A tryptophan sits on one helix of a bacterial protein, the probable Fe(2+)-trafficking protein, and shares a patch of surface with leucines, isoleucines and proline-studded loops. That protein is our target, and the binder facing the patch is a helical miniprotein of 77 residues.

Target sequence: MTRTIQCVVLKREAEGLDAPPHPGELGQRIYEEVSREGWQKWLERLTMIINENGISTADPAGIPVIEQHMRGFLFGEGDQGTTPEGFRPPGNKK

Starting binder sequence: SPRERATRAIVARLIRRAYRIFAAAGDRITEEMVARLREETISAIEAELRANGLDPKHARTAVYIAFLTILRKVRNQ

Folding the sequences together gives this model.
């Protein structure tokens, strides 16, 4: 239970998770690279993502969207600098 | 497709059943309860999908995703 990893979310060493928190390759990567605290920050962010995108978590159609956000939040996938281009989120400019 | 709709319906129904169990438990939800119900829900989904000739391949991922919001409540920030 005292496993220490270099957490990509916190950008420092921190206590790792006890087991992969998600199935498959993504879950293994999270287990290796994301701390318990980093994972908790993702869970807090998830509530906002669900509300902003109108996702039903019981509907499997939302899985790819949630996994895309998970990779973005935890690992910065899509670009290291700025928001990925080519797509605008569903929202209005006033 | 009819197969995709049938798969989504089975998955959603069994996940919503799990959500009702969690709602009834309220503040008594523990990480052990979440882990146990997760495996039970996965097994139930896989069994019903197979019984209908549908692919069970994504059941585990679907339940893990669906239960993330429950885990947030249990762990309390």
């Amino acid at each position: 239970m005292t496993r220490t990893i270099q957490c990509v979310v916190l950008k420092r060493e921190a206590e790792g998770l006890d087991a992969p928190p998600h199935p498959g390759e993504l879950g293994q990567r999270i287990y290796e690279e994301v701390s318990r605290e980093g994972w908790q920050k993702w869970l807090e962010r998830l509530t906002m993502i669900i509300n902003e995108n109108g996702i039903s978590t019981a509907d499997p159609a939302g899985i790819p969207v949630i996994e895309q956000h998970m990779r973005g939040f935890l690992f910065g996938e899509g670009d290291q600098g700025t928001t990925p281009e080519g797509f605008r989120p569903p929202g209005n400019k006033k | 497709s009819p197969r995709e709709r049938a798969t989504r319906a089975i998955v959603a129904r069994l996940i919503r059943r799990a959500y009702r169990i969690f709602a009834a438990a309220g503040d008594r939800i523990t990480e052990e309860m979440v882990a146990r119900l997760r495996e039970e829900t996965i097994s139930a989904i896989e069994a019903e999908l197979r019984a209908n000739g549908l692919d069970p391949k994504h059941a585990r991922t679907a339940v893990y995703i669906a239960f993330l919001t429950i885990l947030r409540k249990v762990r309390n920030q």

At the start, the binder's third helix runs across the target's Trp39, Leu43 and Leu46 and its loop from Pro21 to Pro23. The first helix meets the target stretch from Thr57 to Pro60. Each candidate makes one or more swaps in the template, meaning the best design so far. Every structure here, and every gain, loss or tie, is computed rather than measured.

Problem: Is A62I an improvement or a regression for binding?

Solution: A large predicted regression. The binder's Ala62, on helix 3, only grazes the target's Ile63, and with isoleucine there is no reliable model of the complex. A branched side chain may fit poorly in this arrangement.

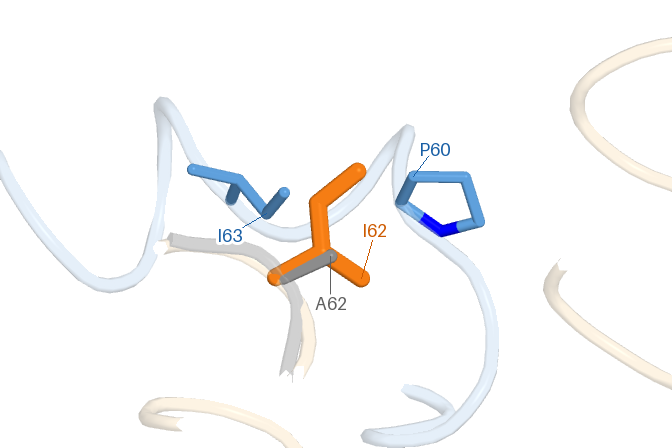
A62I is overlaid on the template's pose, with the old side chain in gray, the new one in orange, and the target's Pro60 and Ile63 in blue. Throughout, dashed lines are the polar contacts of just the one model drawn; a bond that most other predictions lack is treated as absent in the text.

Problem: How does R8K/R60G/I65M look for binding?

Solution: Poor; predicted binding deteriorates sharply. In the template, the binder's Arg8 forms a salt bridge with target Asp59, its Arg60 rests on target Pro23, and its Ile65 nestles against target His22, Ile63 and Ile66. The candidate cannot be placed with confidence, and the blame cannot be divided among its swaps.

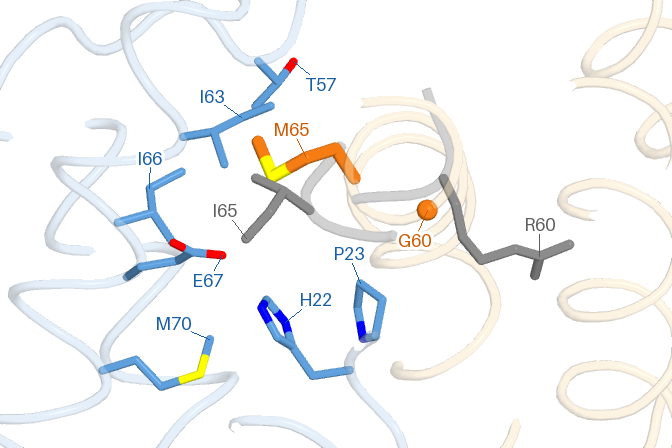
I65M and R60G are shown with target residues including His22, Pro23, Ile63 and Ile66.

Problem: Is the A62L candidate going to bind the target worse?

Solution: Yes, far worse, by prediction. Like isoleucine, leucine replaces alanine's light touch on the target's Ile63 and leaves the binding mode uncertain. This particular template seems to have little room for extra bulk there.

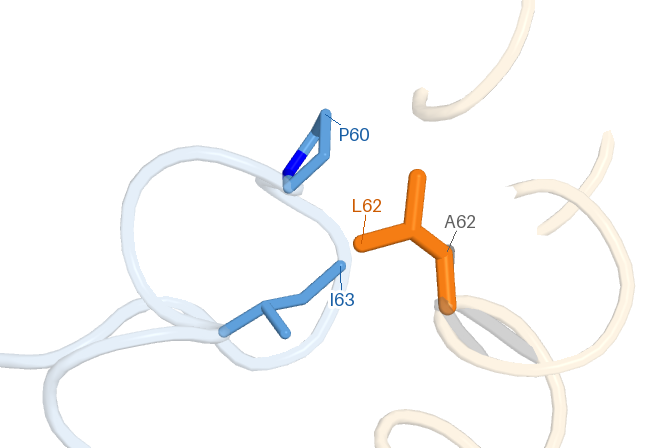
A62L is overlaid on the template's pose beside the target's Pro60 and Ile63.

Problem: Would R60V make the binder hold the target any differently?

Solution: Yes, it is predicted to hold much more weakly. The binder's Arg60 lies against the target's Pro23, and no convincing pose emerges with valine. Arginine's long side chain may supply a reach that valine lacks.

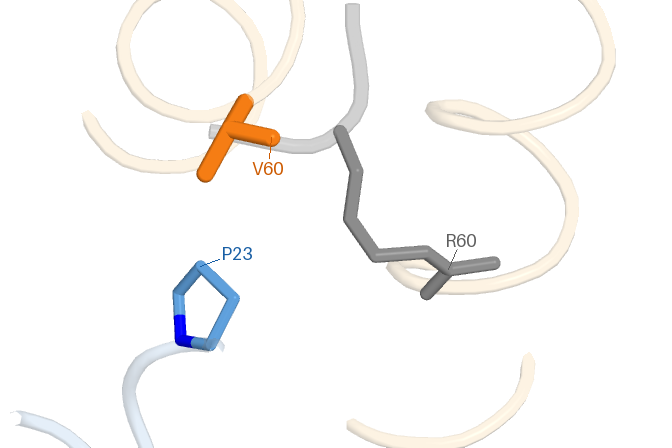
R60V is shown next to the target's Pro23.

Problem: Could I15M weaken the interaction?

Solution: Yes, it is expected to weaken it greatly. The binder's Ile15, on helix 1, touches the target's Ala58. Methionine is also hydrophobic, though more flexible, yet it yields no trustworthy complex. The contacts do not explain so large a loss.

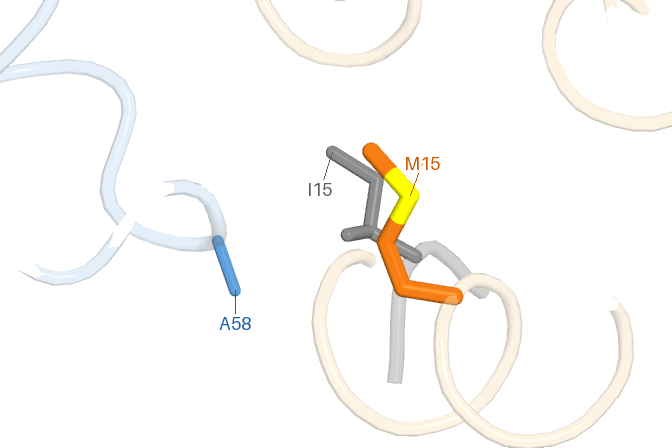
I15M is shown next to the target's Ala58.

Problem: Is I15V/Y64T/L68G a better binder, a worse binder, or equivalent?

Solution: A far worse binder, as computed. Every swap shrinks a contacting side chain: the binder's Ile15 meets target Ala58, its Tyr64 covers the target's Pro21, His22 and Pro23, and its Leu68 sits among target Trp39, Leu43 and Leu46. Lost hydrophobic surface plausibly explains why no clear pose remains, though no swap is isolated.

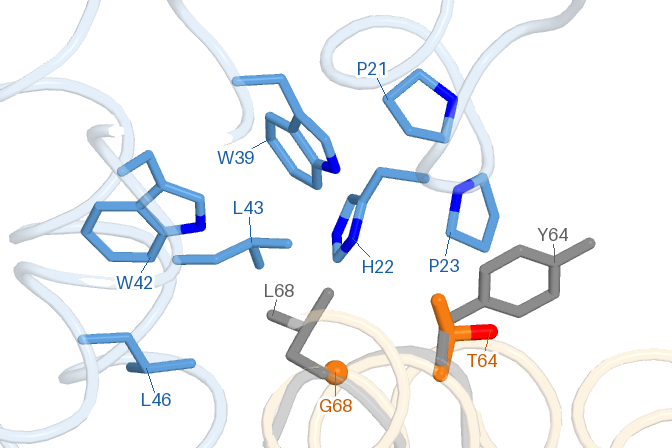
L68G and Y64T are overlaid on the template's pose near target residues including Pro21, His22, Pro23, Trp39, Leu43 and Leu46.

Problem: For binding, is R60W a step forward or a step back from the template?

Solution: A long step back, the prediction says. Tryptophan might seem a natural partner for the target's Pro23, since aromatic rings often stack on proline, but the complex becomes uncertain. With both small and large replacements faring badly, the binder's position 60 may depend on arginine's flexibility or charge.

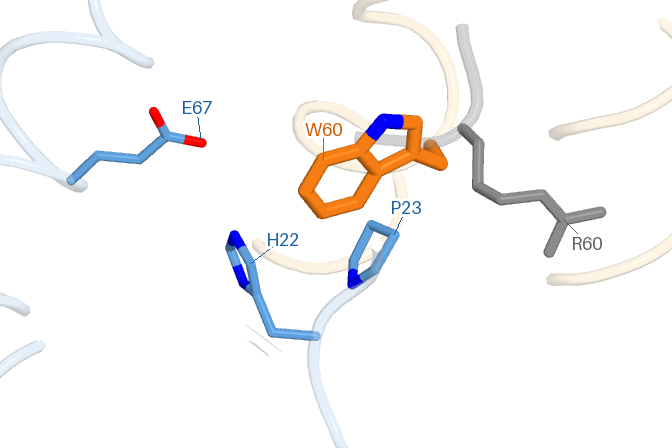
R60W is shown with the target's His22, Pro23 and Glu67.

Problem: What is the outlook for binding with R72K?

Solution: Poor; modelled binding falls steeply. The binder's Arg72, on helix 3, leans on the target's Leu43. Lysine keeps the positive charge but gives no dependable pose, which suggests that charge alone is not what this position contributes.

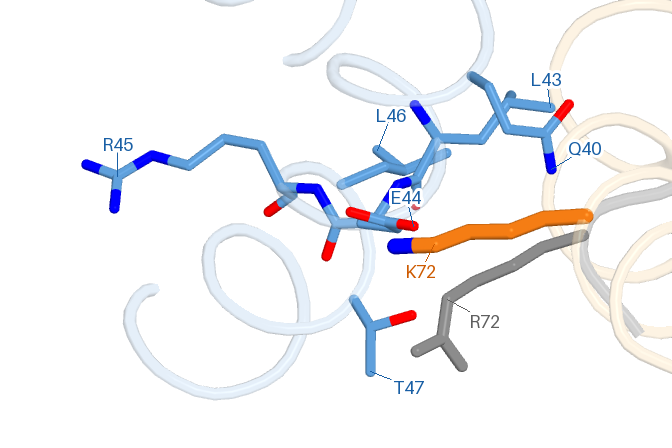
R72K is overlaid on the template's pose near target residues including Gln40, Leu43, Glu44 and Thr47.

Problem: Will the T69L candidate bind the target worse?

Solution: No, it is predicted to bind far better, and it becomes the template. The binder's Thr69, on helix 3, only skims the target's Ile50 and Thr57, whereas leucine settles against target Leu46. Trading a small polar side chain for a longer hydrophobic one probably suits this greasy face of the target's helix.

The binder also shifts. Its Thr7 now meets target Pro60, its Arg8 and Val11 move from that proline to target Ala58, and its Ile15 lets go of that alanine. Some of the gain may come from this new seating.

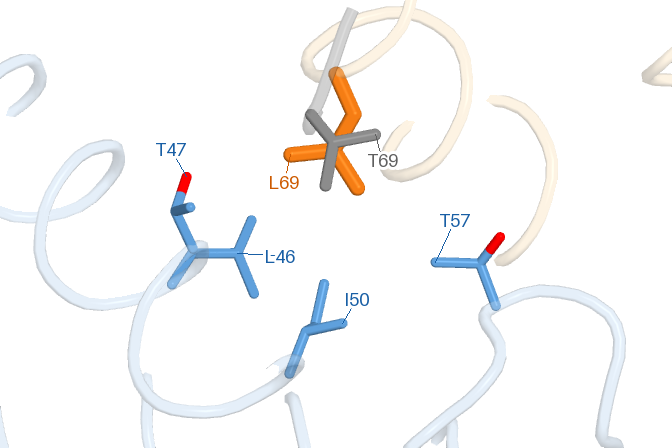
T69L is shown with the target's Leu46, Thr47, Ile50 and Thr57.

Problem: Would T7L/Y64K/R72A bind any differently from the template?

Solution: Yes, much more weakly in the prediction, with no reliable pose. In the template, the binder's Thr7 touches target Pro60, its Tyr64 covers the target loop around His22, and its Arg72 now only brushes the target helix around Leu43. Losing the aromatic ring is a reasonable suspect, but the swaps are tested only together.

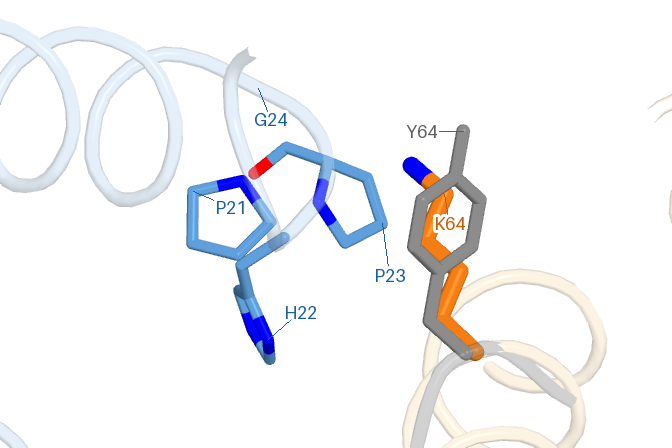
Y64K is overlaid on the template's pose beside the target's Pro21, His22, Pro23 and Gly24.

Problem: Could A62R loosen the hold on the target?

Solution: Yes, a severe weakening is expected. The binder's Ala62 now sits directly against the target's Ile63, and the arginine version finds no clear placement. A long, charged side chain is probably hard to house beside that hydrophobic residue.

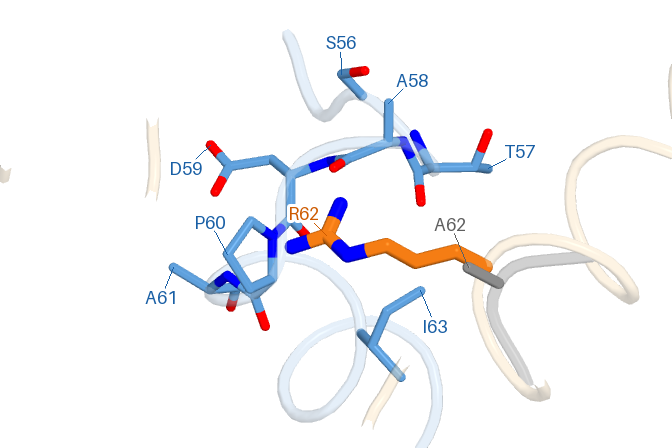
A62R is overlaid on the template's pose near the target's Ser56 through Ala61 and Ile63.

Problem: How does H58I rate as a binder: better, worse, or equivalent?

Solution: Worse, as modelled. The binder's His58, on helix 3, contacts the target's Pro60, Ile63 and Pro64. Isoleucine loses Pro64 while keeping the others, and a new contact between binder Ile65 and target Ile63 does not make up the difference. Histidine's flat ring may span this surface better.

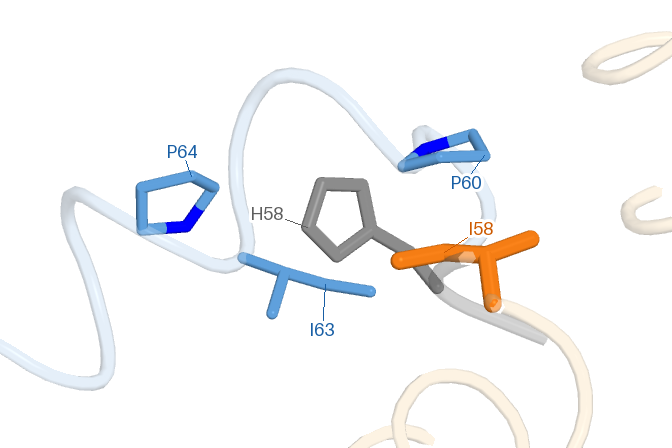
H58I is shown with the target's Pro60, Ile63 and Pro64.

Problem: In terms of binding, is R16E/H58D/I65L an improvement or a regression?

Solution: A large computed regression. The binder's position 16 has no lasting target contact before or after, and its Leu65 keeps isoleucine's partners, target His22, Thr57 and Ile66. Its Asp58, however, retains target Ile63 but loses Pro60 and Pro64, while its Ala62 parts from Ile63. A carboxylate probably suits that nonpolar patch poorly, though the other swaps may share the blame.

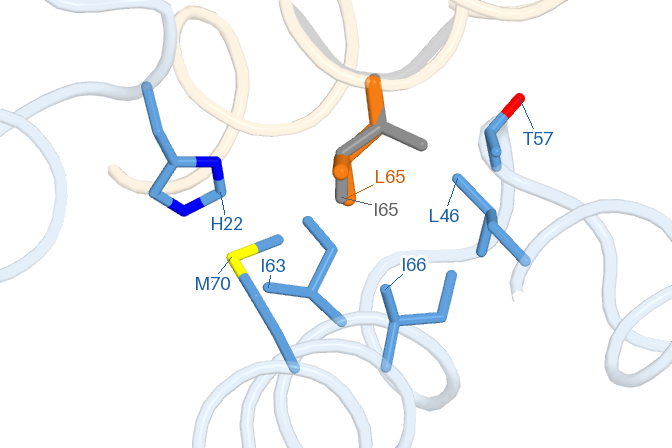
I65L is shown with target residues including His22, Thr57, Ile63 and Ile66.

Problem: How do the prospects for binding look with A66D?

Solution: Poor; predicted binding drops a long way. The binder's Ala66, on helix 3, makes only glancing contact with the target's Thr57, and aspartate leaves the complex unresolved. The likely cost is pushing a charge into a tight space with little access to water.

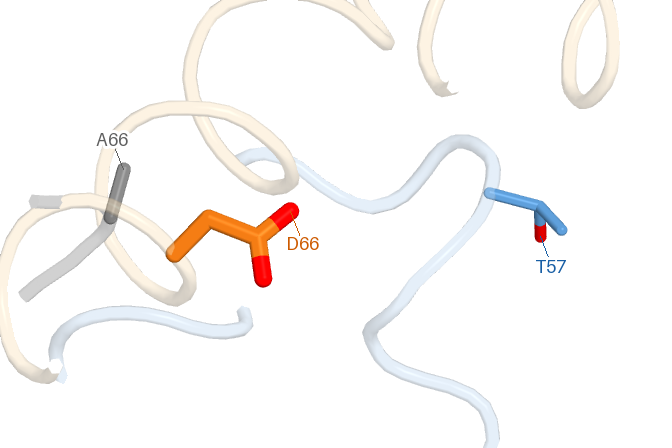
A66D is shown next to the target's Thr57.

Problem: Is E4R going to make binding worse?

Solution: No, better by prediction, so it joins T69L in the template. The binder's Glu4, on helix 1, scarcely reaches the target's Pro60. Arginine lies against that proline and forms a salt bridge with target Asp59. Turning a negative charge into a positive one near this aspartate is the likely benefit.

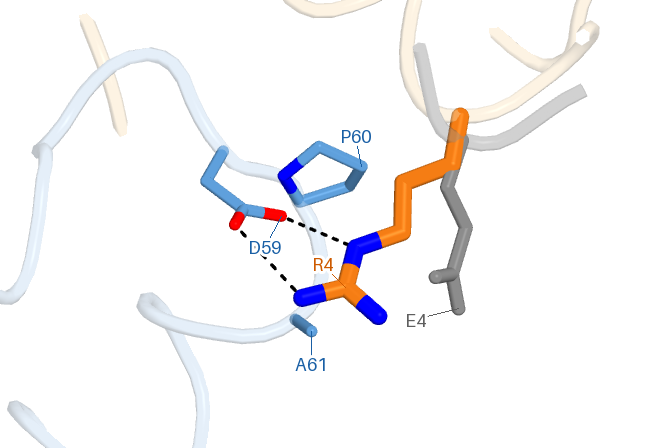
E4R is shown with the target's Asp59, Pro60 and Ala61.

Problem: Would I15Y change how strongly the binder holds the target?

Solution: No, predicted binding is essentially the same, and the template stays as it is. The binder's Ile15 hardly meets the target's Thr57, while tyrosine hydrogen-bonds to that residue's backbone and rests against both it and Ala58. Changes elsewhere may cancel the benefit: binder Arg4 leaves target Pro60, binder Ile65 leaves target Thr57, and binder Glu31 comes close to the like charge of target Asp18.

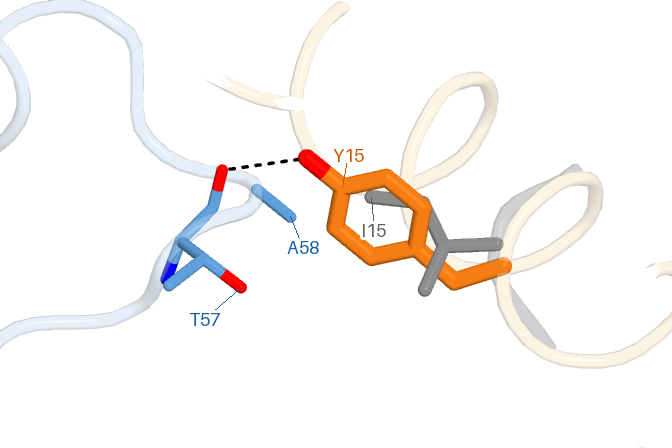
I15Y is shown with the target's Thr57 and Ala58.

Problem: Could I15Y/A62L/R72M weaken the interaction with the target?

Solution: Unlikely; it is predicted to strengthen it, and all three swaps are kept. The binder's Tyr15 again bonds to the backbone of target Thr57. Its Leu62 extends alanine's contact with target Ile63 to Ala58 and Pro60, and its Met72 settles on target Leu43, which arginine was only brushing. Binder Leu69 also picks up target Ile50. The drawbacks seen with I15Y alone recur, and binder His58 loses target Pro64.

Since I15Y alone is a tie, the gain seems to need at least one of the other swaps, perhaps through fuller hydrophobic packing. A62L fares very badly in the starting design, so the shifted pose or the accompanying swaps may be what makes room for it here.

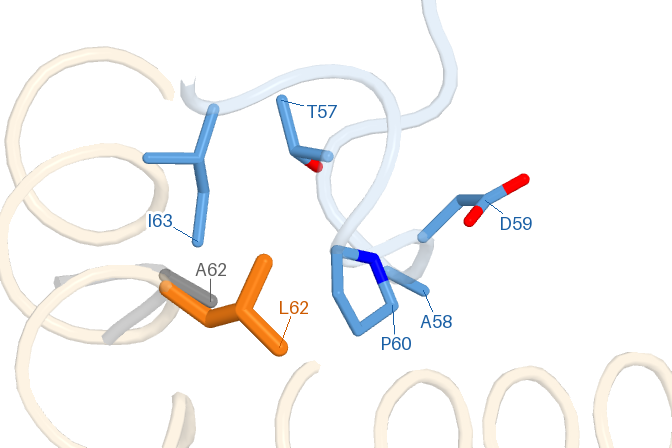
A62L is shown with the target's Thr57, Ala58, Asp59, Pro60 and Ile63.

That candidate is the best overall. It carries E4R/I15Y/A62L/T69L/R72M, has a confidently modelled interface, and is predicted to bind far better than the start.

Final binder sequence: SPRRRATRAIVARLYRRAYRIFAAAGDRITEEMVARLREETISAIEAELRANGLDPKHARTLVYIAFLLILMKVRNQ

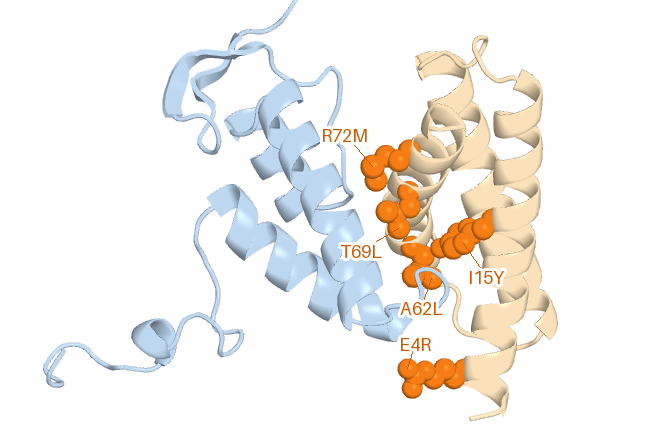
The whole final complex is shown with the target in pale blue, the binder in pale orange, and the side chains that differ from the start as orange spheres.

So what does this target want? The predictions favor a hydrophobic face on the binder's third helix. Leucines at 68 and 69 together cover the target's Trp39, Leu43, Leu46 and Ile50, with T69L giving the largest gain, and methionine fits at 72 in the final combination. Along the same helix, the favored design keeps Arg60, an aromatic Tyr64 and Ile65 against the target loop around His22, and His58 against target Pro60 and Ile63. On helix 1, it pairs arginines at 4 and 8 with target Asp59 and accommodates a tyrosine at 15 that bonds to the target's backbone.

The predictions argue against replacing the binder's Arg60, putting charge at its positions 62 or 66, or shrinking several of its hydrophobic side chains at once. Even mild swaps such as I15M and R72K can be costly. Bulk at binder position 62 depends on context: leucine is favored there only in company with other changes.